Biochemist: Our target is Peptidase S24, and the binder is a 64-residue minibinder.
Target sequence: MANVDNTFKAPYFSGGVSAGFPSPAEDHIHTKLDLNELLITHPSATYYVRVVGDSMLEAGIVSGDLLIVDRSIEVKNNSIVVAYVDGEFTVKRFQKIFNKVYLKPENKQYKSIEIKKDMDFEVFGVVVHAIHHFI
Starting binder, our first reference: DSEEIEKISQELQEIMESIIRYAFKNFKLSKEEKRELREYLFNKMREFMKKVFGNPNFILHIKI

Predicted complex (target, then binder):
Amino acid sequence: MANVDNTFKAPYFSGGVSAGFPSPAEDHIHTKLDLNELLITHPSATYYVRVVGDSMLEAGIVSGDLLIVDRSIEVKNNSIVVAYVDGEFTVKRFQKIFNKVYLKPENKQYKSIEIKKDMDFEVFGVVVHAIHHFI
Amino acid sequence: DSEEIEKISQELQEIMESIIRYAFKNFKLSKEEKRELREYLFNKMREFMKKVFGNPNFILHIKI
């Protein structure tokens, strides 16, 4: 038991999955979890971001987190996005208020950035998961 | 090795950002040309990672 307790290997899925409706799930109770299937909806549009800093702390994103980002998801009001702003990538909450766009930090120590016409702004993708690393 | 992949990702990202800063500062690029340059460089970094390491995962490092 000790060696098993000290190691963890993500379950793998060794066959193609046909889109089929569920069959009775007797043996599947022991099926290993595949984190790729759980966390990644659009693999060809999925990207990874390591963050440093605390400007998104109140959204549950802490320094050192690995973010899973999906570039195929349409940005909506209140999406958390990876965006390019005037030469730098950042991670903020996207807010559209009337005709104005803001990138809002989730930390009261930081100020929102209004995206103006003369700024070089582009959304890279939508953050769908944050993974904390405790070790 | 995942530490090596992250380190190389950081180095490639710094090169990409340097090229972008130079181009945006020294050339009059349209919004479309800027978007095209960013996408082109990002895709080249991904191609490099796949070709050299067999791993298409490129990890952006972002100070937030």
């Amino acid at each position: 038991m000790a060696n098993v307790d000290n190691t963890f290997k993500a379950p793998y899925f060794s066959g193609g999955v046909s889109a089929g409706f569920p069959s009775p799930a007797e043996d599947h109770i022991h099926t290993k979890l595949d984190l790729n299937e759980l966390l990644i909806t659009h693999p060809s549009a999925t990207y990874y971001v390591r963050v440093v800093g605390d400007s998104m702390l109140e959204a549950g994103i802490v320094s050192g987190d690995l973010l899973i980002v999906d570039r195929s998801i349409e940005v909506k009001n209140n999406s958390i996005v990876v965006a390019y702003v005037d030469g730098e990538f950042t991670v903020k909450r996207f807010q559209k208020i009337f005709n104005k766009v803001y990138l809002k930090p989730e930390n009261k120590q930081y100020k929102s950035i209004e995206i103006k016409k003369d700024m070089d702004f582009e959304v890279f993708g939508v953050v769908v998961h944050a993974i904390h690393h405790f070790i | 090795d995942s530490e090596e992949i992250e380190k190389i990702s950081q180095e490639l990202q710094e090169i990409m950002e340097s090229i972008i800063r130079y181009a945006f500062k020294n050339f009059k690029l349209s919004k479309e040309e800027k978007r095209e340059l960013r996408e082109y460089l990002f895709n080249k970094m991904r191609e490099f990672m796949k070709k050299v390491f067999g791993n298409p995962n490129f990890i952006l490092h972002i100070k937030i």
Every structure and every ranking here is a model's prediction, and no experiment has tested any of them. The first candidate carries K31D/I64F. K31, on the binder's second helix, has no steady target contact. I64, at the chain's end, packs on the target's V51, G53, M56 and V91, and its backbone pairs with that of V52. What does the pair do?

Structural biologist: The candidate is predicted to bind worse, so the reference stays. D31 still touches nothing steadily, while F64 keeps the old contacts and also reaches the target's V52, D54 and I61. Extra contact therefore doesn't explain the result; perhaps the larger ring fits less comfortably.

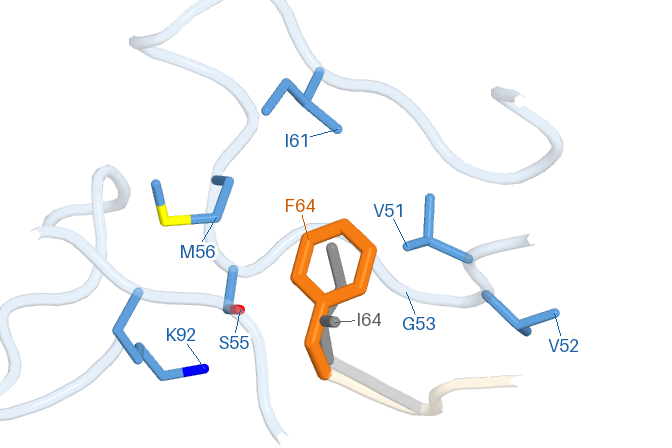
Close-up of the binder's I64F, with the old side chain in gray, the new one in orange and target residues including V51, V52, G53, M56 and I61 in blue. Throughout, dashed lines are the polar contacts of just the one model drawn; a bond that most other predictions lack is treated as absent in the text.

Biochemist: The next candidate is F42I/L60E/H61S/I64E. F42, on helix 2, packs on the target's Y47 and F124. In the strand, L60 packs on V49, F89 and F124 and pairs through its backbone with Y48 and R50, while H61 lies on R50. I64 is as before. How does this one fare?

Structural biologist: Predicted affinity is much lower, and the reference is unchanged. The model doesn't settle on a reliable placement for this binder, so its new contacts can't be read. A likely reason is that two glutamates put negative charge where leucine and isoleucine had been packing on apolar residues.

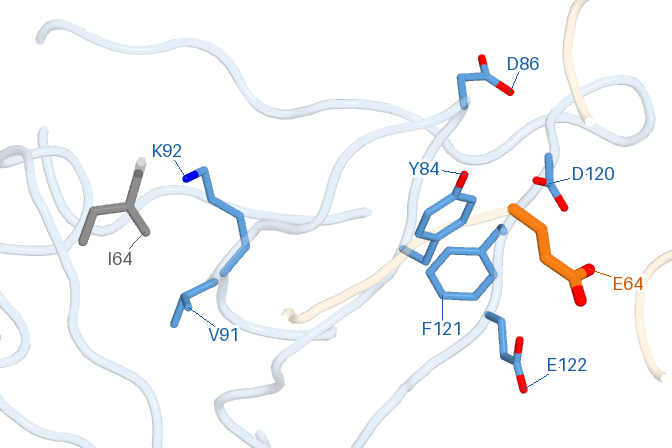
Close-up of the binder's I64E, with the variant laid onto the earlier design's pose, near the target's V91, K92, D120 and E122.

Biochemist: Now K34R/K44A/R46M/N57V. On helix 2, K34 only grazes the target's D120, K44 has no steady contact, and R46 packs on Y47 and hydrogen-bonds to it. N57, in the loop before the strand, packs on Y48. What is the prediction?

Structural biologist: This candidate is predicted to bind better and becomes the reference, with all four mutations carried forward. R34 now forms a salt bridge with the target's D120. M46 keeps the packing on Y47 without the hydrogen bond, V57 only just meets Y48, and A44 touches nothing. The new charge pairing is a plausible source of the gain, but the four mutations were not separated.

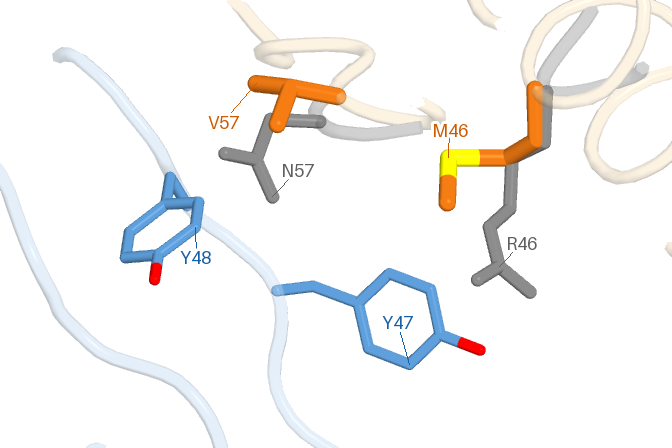
Close-up of the binder's R46M and N57V beside the target's Y47 and Y48.

Biochemist: On that reference, consider R35E/I59R. R35, on helix 2, packs on the target's E122 and forms a salt bridge with it. I59, in the strand, packs on Y48 and V49.

Structural biologist: The combination is predicted to be strongly damaging, so it is dropped. E35 sits near the target's E122, and R59 near R50, so each mutation probably sets like charges against each other. R59 still packs on Y48 but loses V49. K31's hydrogen bonds to the backbone of the target's K117 and M119 also disappear.

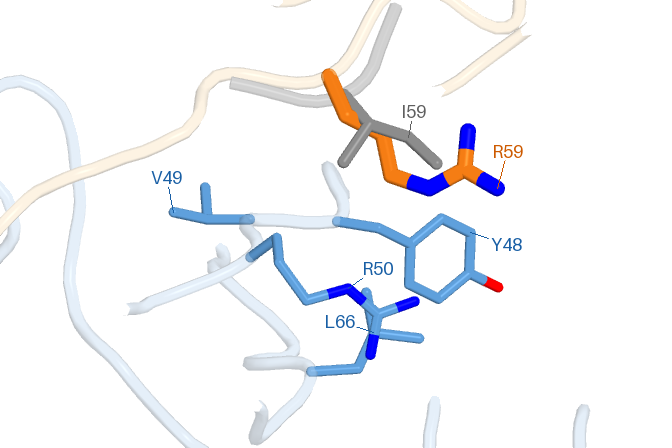
Close-up of the binder's I59R with the target's Y48, V49, R50 and L66.

Biochemist: What about two conservative swaps, E6D/L60I? E6, on helix 1, forms a salt bridge with the target's R50. L60 packs on V49, F89 and F124 and pairs with the backbone of Y48 and R50.

Structural biologist: Predicted affinity is lower, and the reference holds. Yet D6 keeps the salt bridge, and I60 keeps all of L60's contacts. Neighboring I59 and I62 even gain packing, on the target's R50 and V82. The contacts don't explain this result.

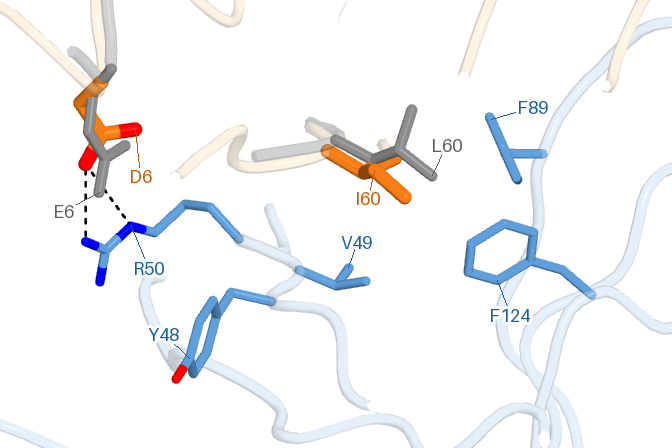
Close-up of the binder's L60I and E6D with the target's Y48, V49, R50, F89 and F124.

Biochemist: Next, K31R/F42H/H61Y/I62L. K31 hydrogen-bonds to the backbone of the target's K117 and M119. F42 packs on Y47 and F124, and H61 on R50. I62, mid-strand, packs on V49, F89, T90 and V91 while its backbone pairs with R50 and V52. Where does this land?

Structural biologist: It is predicted to bind much worse than the reference, which remains in place. R31 and Y61 keep their predecessors' contacts. H42, however, loses the target's F124, and L62 loses T90 and V91 although its backbone pairing survives. A more polar side chain at 42 may cost apolar packing, but the blame can't be divided among the four.

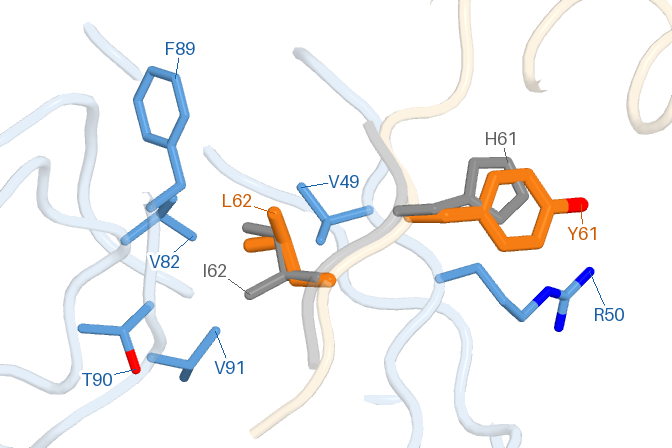
Close-up of the binder's I62L and H61Y with the target's V49, R50, V82, F89, T90 and V91.

Biochemist: And F24K/R35V/I62R? F24, on helix 1, grazes the target's Y84 and D120. R35 packs on E122 and forms a salt bridge with it, and I62 has the strand contacts you just described.

Structural biologist: Predicted affinity is much lower, and none of the three is kept. K24 does gain a salt bridge with the target's D120, but V35 barely meets E122 and R62 has no steady contact. The whole pose moves, and I59 loses its packing on Y48 and V49. Arginine's charge is probably a poor replacement for I62 in an apolar site.

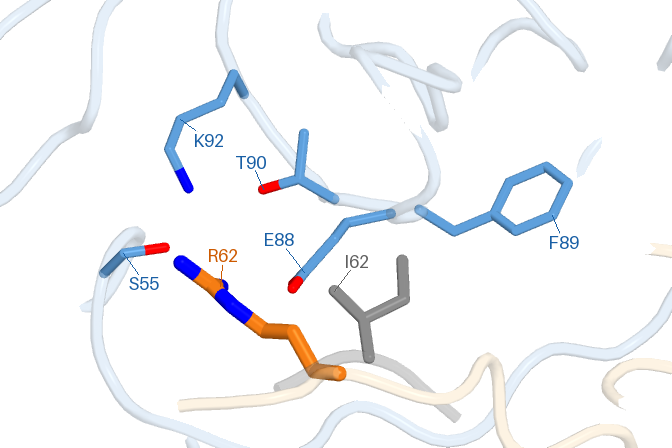
Close-up of the binder's I62R, with the old binder laid onto the new pose, near the target's S55, E88, F89, T90 and K92.

Biochemist: Let's take R35T/L60W/I64S. All three old residues have familiar roles: R35 at the target's E122, L60 on V49, F89 and F124, and I64 on V51, G53, M56 and V91.

Structural biologist: This one is also predicted to be strongly damaging, and the reference stands. W60 preserves L60's contacts, while T35 loses the salt bridge. S64 keeps its backbone pairing with the target's V52 and adds hydrogen bonds around G53, D54 and S55, but all of I64's apolar packing is gone. Those polar contacts probably don't make up for a small side chain there.

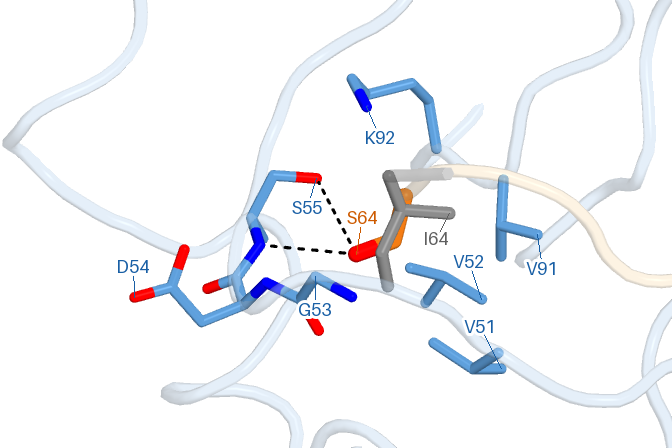
Close-up of the binder's I64S with the target's V51, V52, G53, D54, S55 and V91.

Biochemist: The following candidate is E39Q/H61F. E39, on helix 2, forms a salt bridge with the target's R71, and H61 packs on R50. What happens?

Structural biologist: Both mutations are carried forward, because the candidate is predicted to bind better than the reference. Q39 hydrogen-bonds to both R71 and E122 of the target, and F61 still packs on R50. M16 now reaches F89, though L60 no longer packs on V49 or F124. Removing a negative charge near E122 may help, but H61F could contribute as well.

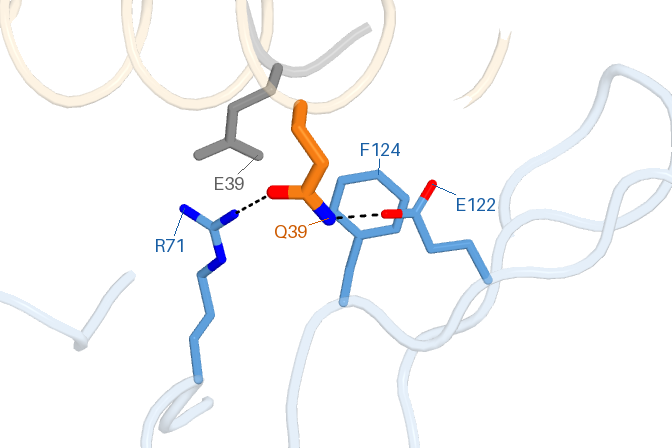
Close-up of the binder's E39Q with the target's R71, E122 and F124.

Biochemist: From this new reference, try L60K/F61Y. L60 now packs on the target's Y47 and F89, with its backbone still paired to Y48 and R50. F61 packs on R50.

Structural biologist: The prediction is much worse binding, so L60 and F61 remain. K60 keeps the backbone pairing and F89 but loses Y47, and Y61 stays on R50. M16 and F42 also lose their packing on the target's F89. Lysine's positive charge is probably unfavorable at this largely apolar spot.

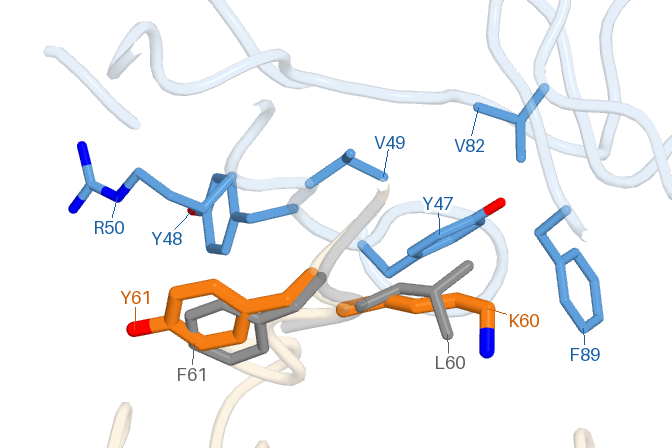
Close-up of the binder's L60K and F61Y with the target's Y47, Y48, V49, R50, V82 and F89.

Biochemist: How does M16L/F61W compare? M16, on helix 1, packs on the target's F89, and F61 on R50.

Structural biologist: It is predicted to bind worse, and the reference doesn't change. W61 covers the target's V52 as well as R50, but L16 has no steady contact, and R34 stops packing on D120. Losing the contact with F89 is a possible reason, though the two mutations were tested only together.

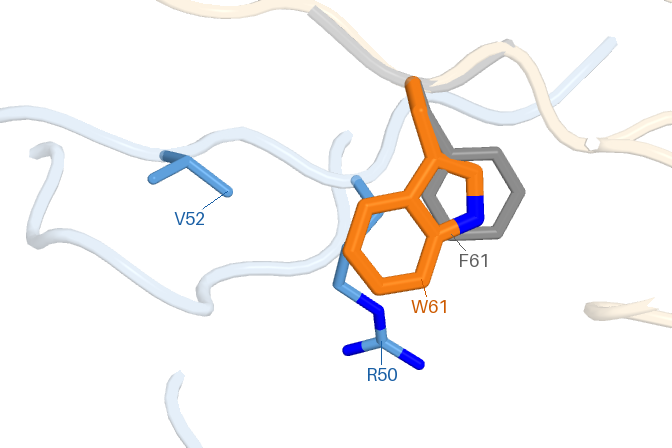
Close-up of the binder's F61W with the target's R50 and V52.

Biochemist: Another pair is F61Q/I64F. F61 packs on the target's R50. I64 packs on V51, G53, M56 and V91 and pairs with the backbone of V52.

Structural biologist: Predicted affinity falls below the reference, so neither is adopted. Q61 leaves R50 and packs on the target's V52. F64 gains V52 and I61, plus backbone pairing with D54. As in the first candidate, more contact at 64 doesn't bring a better prediction; swapping an aromatic ring for a polar side chain at 61 may also contribute.

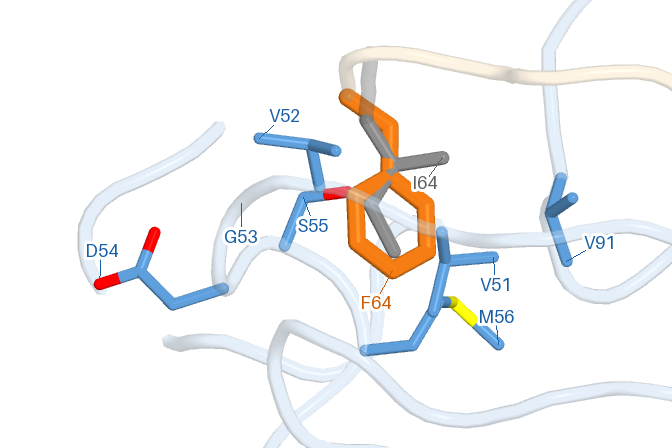
Close-up of the binder's I64F with the target's V51, V52, G53, D54, S55, M56 and V91.

Biochemist: Consider I8V/E17L/V52L, all in the binder's helices. I8 and the binder's own V52 have no steady target contact, and E17, on helix 1, just grazes the target's F89.

Structural biologist: The trio is predicted to be advantageous and joins the reference. L17 now packs on the target's F89, whereas V8 and L52 still touch nothing steadily. Replacing a charged side chain with an apolar one beside an aromatic ring is the likeliest reason, although E17L was not tested alone.

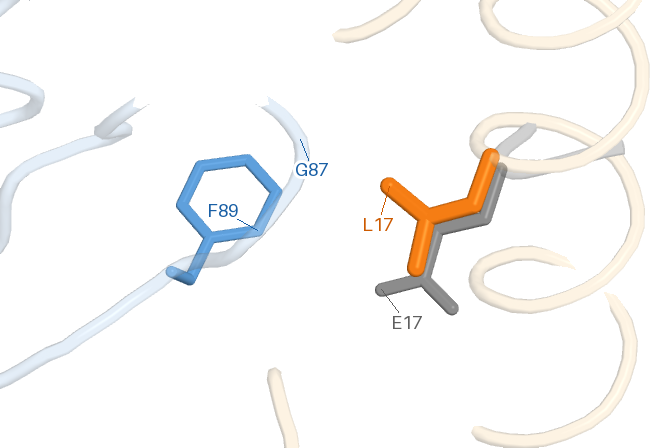
Close-up of the binder's E17L with the target's G87 and F89.

Biochemist: Now F24Y/R34E/R35K/N55E. F24 grazes the target's Y84 and D120. R34 packs on D120 and forms a salt bridge with it, R35 packs on E122, and N55, in the loop, has no steady contact.

Structural biologist: That set is predicted to bind much worse, and the reference is retained. E34 faces the target's D120 with the same charge, which probably turns an attraction into repulsion. K35 still packs on E122, Y24 and E55 have no steady contact, and L17 loses F89.

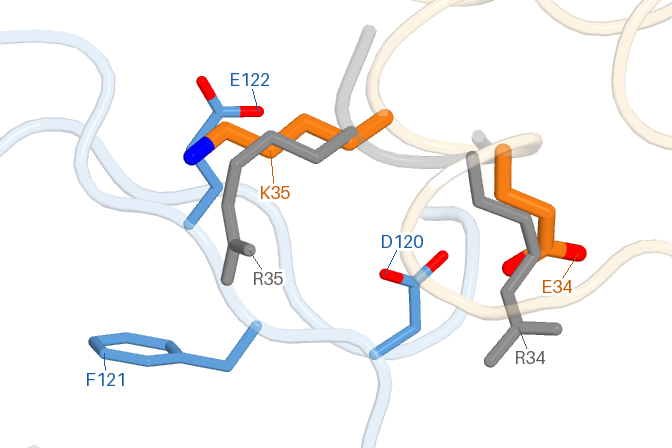
Close-up of the binder's R34E and R35K with the target's D120, F121 and E122.

Biochemist: What does I20Y/N43D do? I20, on helix 1, only brushes the target's Y84, and N43, on helix 2, hydrogen-bonds to R71.

Structural biologist: Predicted affinity is lower, and both mutations are set aside. Y20 packs on the target's Y84 and hydrogen-bonds to D120, but D43 has no steady contact. K31's hydrogen bonds to the backbone of K117 and M119 vanish, as does Q39's to E122. The lost polar contacts may outweigh the new ones, but the contacts don't show which mutation matters more.

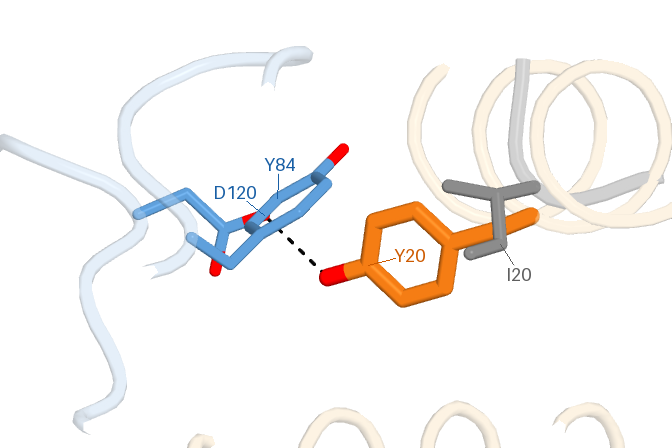
Close-up of the binder's I20Y with the target's Y84 and D120.

Biochemist: And P56M/I62W? P56, in the loop, lightly touches the target's P43, T46 and Y48. I62 packs on V49, F89, T90 and V91, with its backbone paired to R50 and V52.

Structural biologist: The pair is predicted to be strongly damaging, leaving the reference as it was. W62 keeps the apolar contacts and adds the target's V82, but the backbone pairing with R50 and V52 is gone. Tryptophan is probably too large to sit here without disturbing the strand. M56 keeps only a faint touch on Y48.

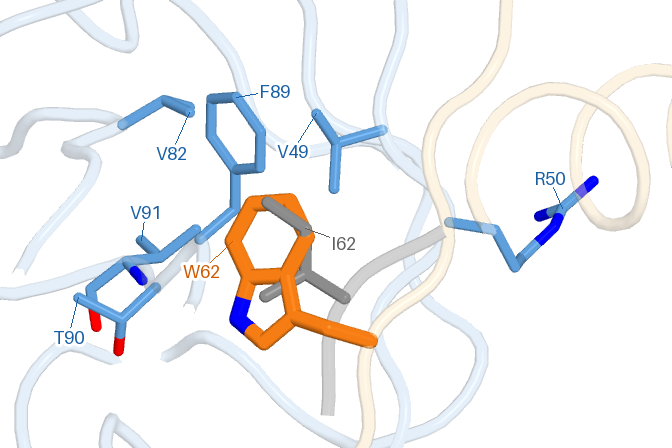
Close-up of the binder's I62W with the target's V49, R50, V82, F89, T90 and V91.

Biochemist: Let's look at R34P/I59S/F61Q. R34 packs on the target's D120 and forms a salt bridge with it, I59 packs on Y48, and F61 on R50.

Structural biologist: It is predicted to bind much worse, so the reference keeps its place. P34 makes no steady contact, S59 stays on the target's Y48, and Q61 shifts to V52. The pose moves, and E6 loses its salt bridge with R50. Giving up the positive charge opposite D120 is one likely cost.

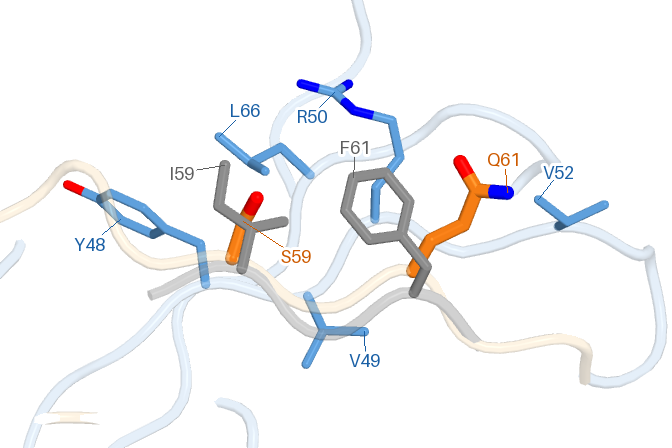
Close-up of the binder's I59S and F61Q with the target's Y48, V49, R50, V52 and L66.

Biochemist: The next set is R35E/I59A/F61Y/I64T. R35 packs on the target's E122, I59 on Y48 and F61 on R50. I64 packs on V51, G53, M56 and V91 and pairs with V52.

Structural biologist: Predicted affinity is much lower, and nothing is carried over. A59 makes no steady contact, Y61 turns to the target's V52, and T64 loses both its packing and its pairing, just brushing Y110. E35 still packs on E122. Smaller side chains at 59 and 64 probably give up apolar contact, though four mutations changed together.

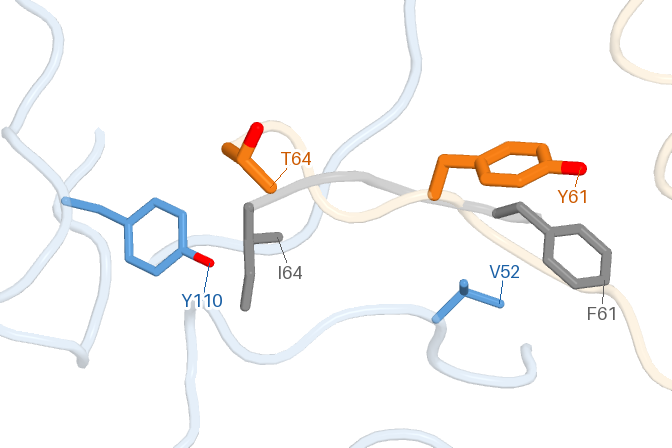
Close-up of the binder's I64T and F61Y, with the old binder laid onto the new pose, near the target's V52 and Y110.

Biochemist: Finally, Q10K/L17F/E47D/F61N. Q10 and E47, on the two helices, have no steady contact. L17 packs on the target's F89, and F61 on R50.

Structural biologist: The candidate is predicted to bind worse than the reference. F17 still packs on the target's F89, and K10 and D47 touch nothing steadily. N61 hardly meets R50, so losing the aromatic ring is a plausible reason, though not an isolated one.

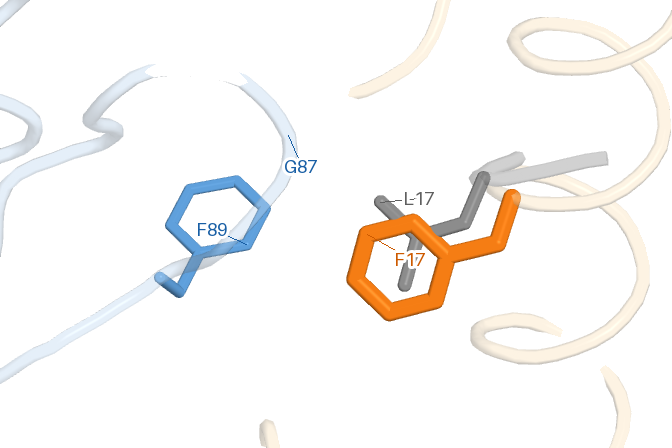
Close-up of the binder's L17F with the target's G87 and F89.

Biochemist: Which design is the overall best, then?

Structural biologist: It is the reference set by I8V/E17L/V52L, which also carries K34R/K44A/R46M/N57V and E39Q/H61F. It is predicted to bind much better than the starting design, and its modelled interface is confident.
Final binder: DSEEIEKVSQELQEIMLSIIRYAFKNFKLSKEERRELRQYLFNAMMEFMKKLFGNPVFILFIKI

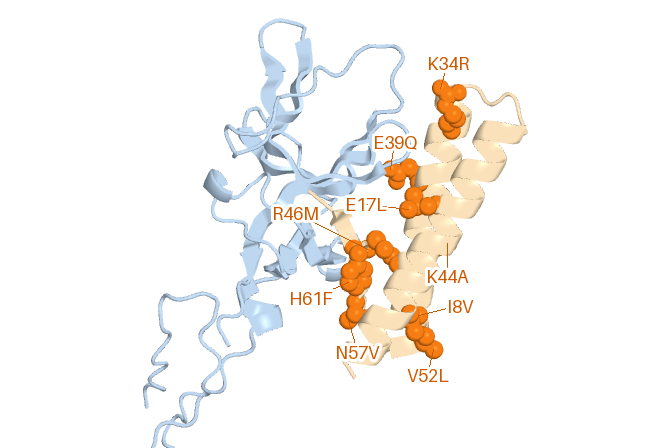
The whole final complex, with the target in pale blue, the binder in pale orange and the side chains that differ from the start as orange spheres.

Biochemist: What does this target want from a binder?

Structural biologist: The predictions favor an apolar strand flanked by a charged and polar helix. In the strand, I59, L60, I62 and I64 carry the packing, and the backbones of 60, 62 and 64 pair with the target's Y48, R50 and V52. Charged residues at 59, 60, 62 or 64, and small ones at 59 or 64, appear only in candidates predicted to be much worse. Larger isn't safer: phenylalanine at 64 and tryptophan at 62 add contacts, yet their candidates also fall behind.

Biochemist: And outside those four?

Structural biologist: Position 61 seems to suit phenylalanine, packed on the target's R50. Tyrosine, tryptophan, glutamine and asparagine all came in weaker candidates, always with other changes. On helix 2, F42 fills an aromatic site around the target's Y47, F89 and F124, and neither isoleucine nor histidine appeared in a successful replacement. On helix 1, M16 and L17 pack on F89, while E6 pairs with R50.

Biochemist: Where does charge belong?

Structural biologist: Positive charge belongs opposite the target's acidic D120 and E122, where R34, R35 and R38 sit. Avoid glutamate at 34 or 35. Q39 suits its place between R71 and E122, and K31 and N43 add hydrogen bonds worth keeping. Since most mutations were tested in groups, treat these as predicted preferences for each position, not proven effects of single residues.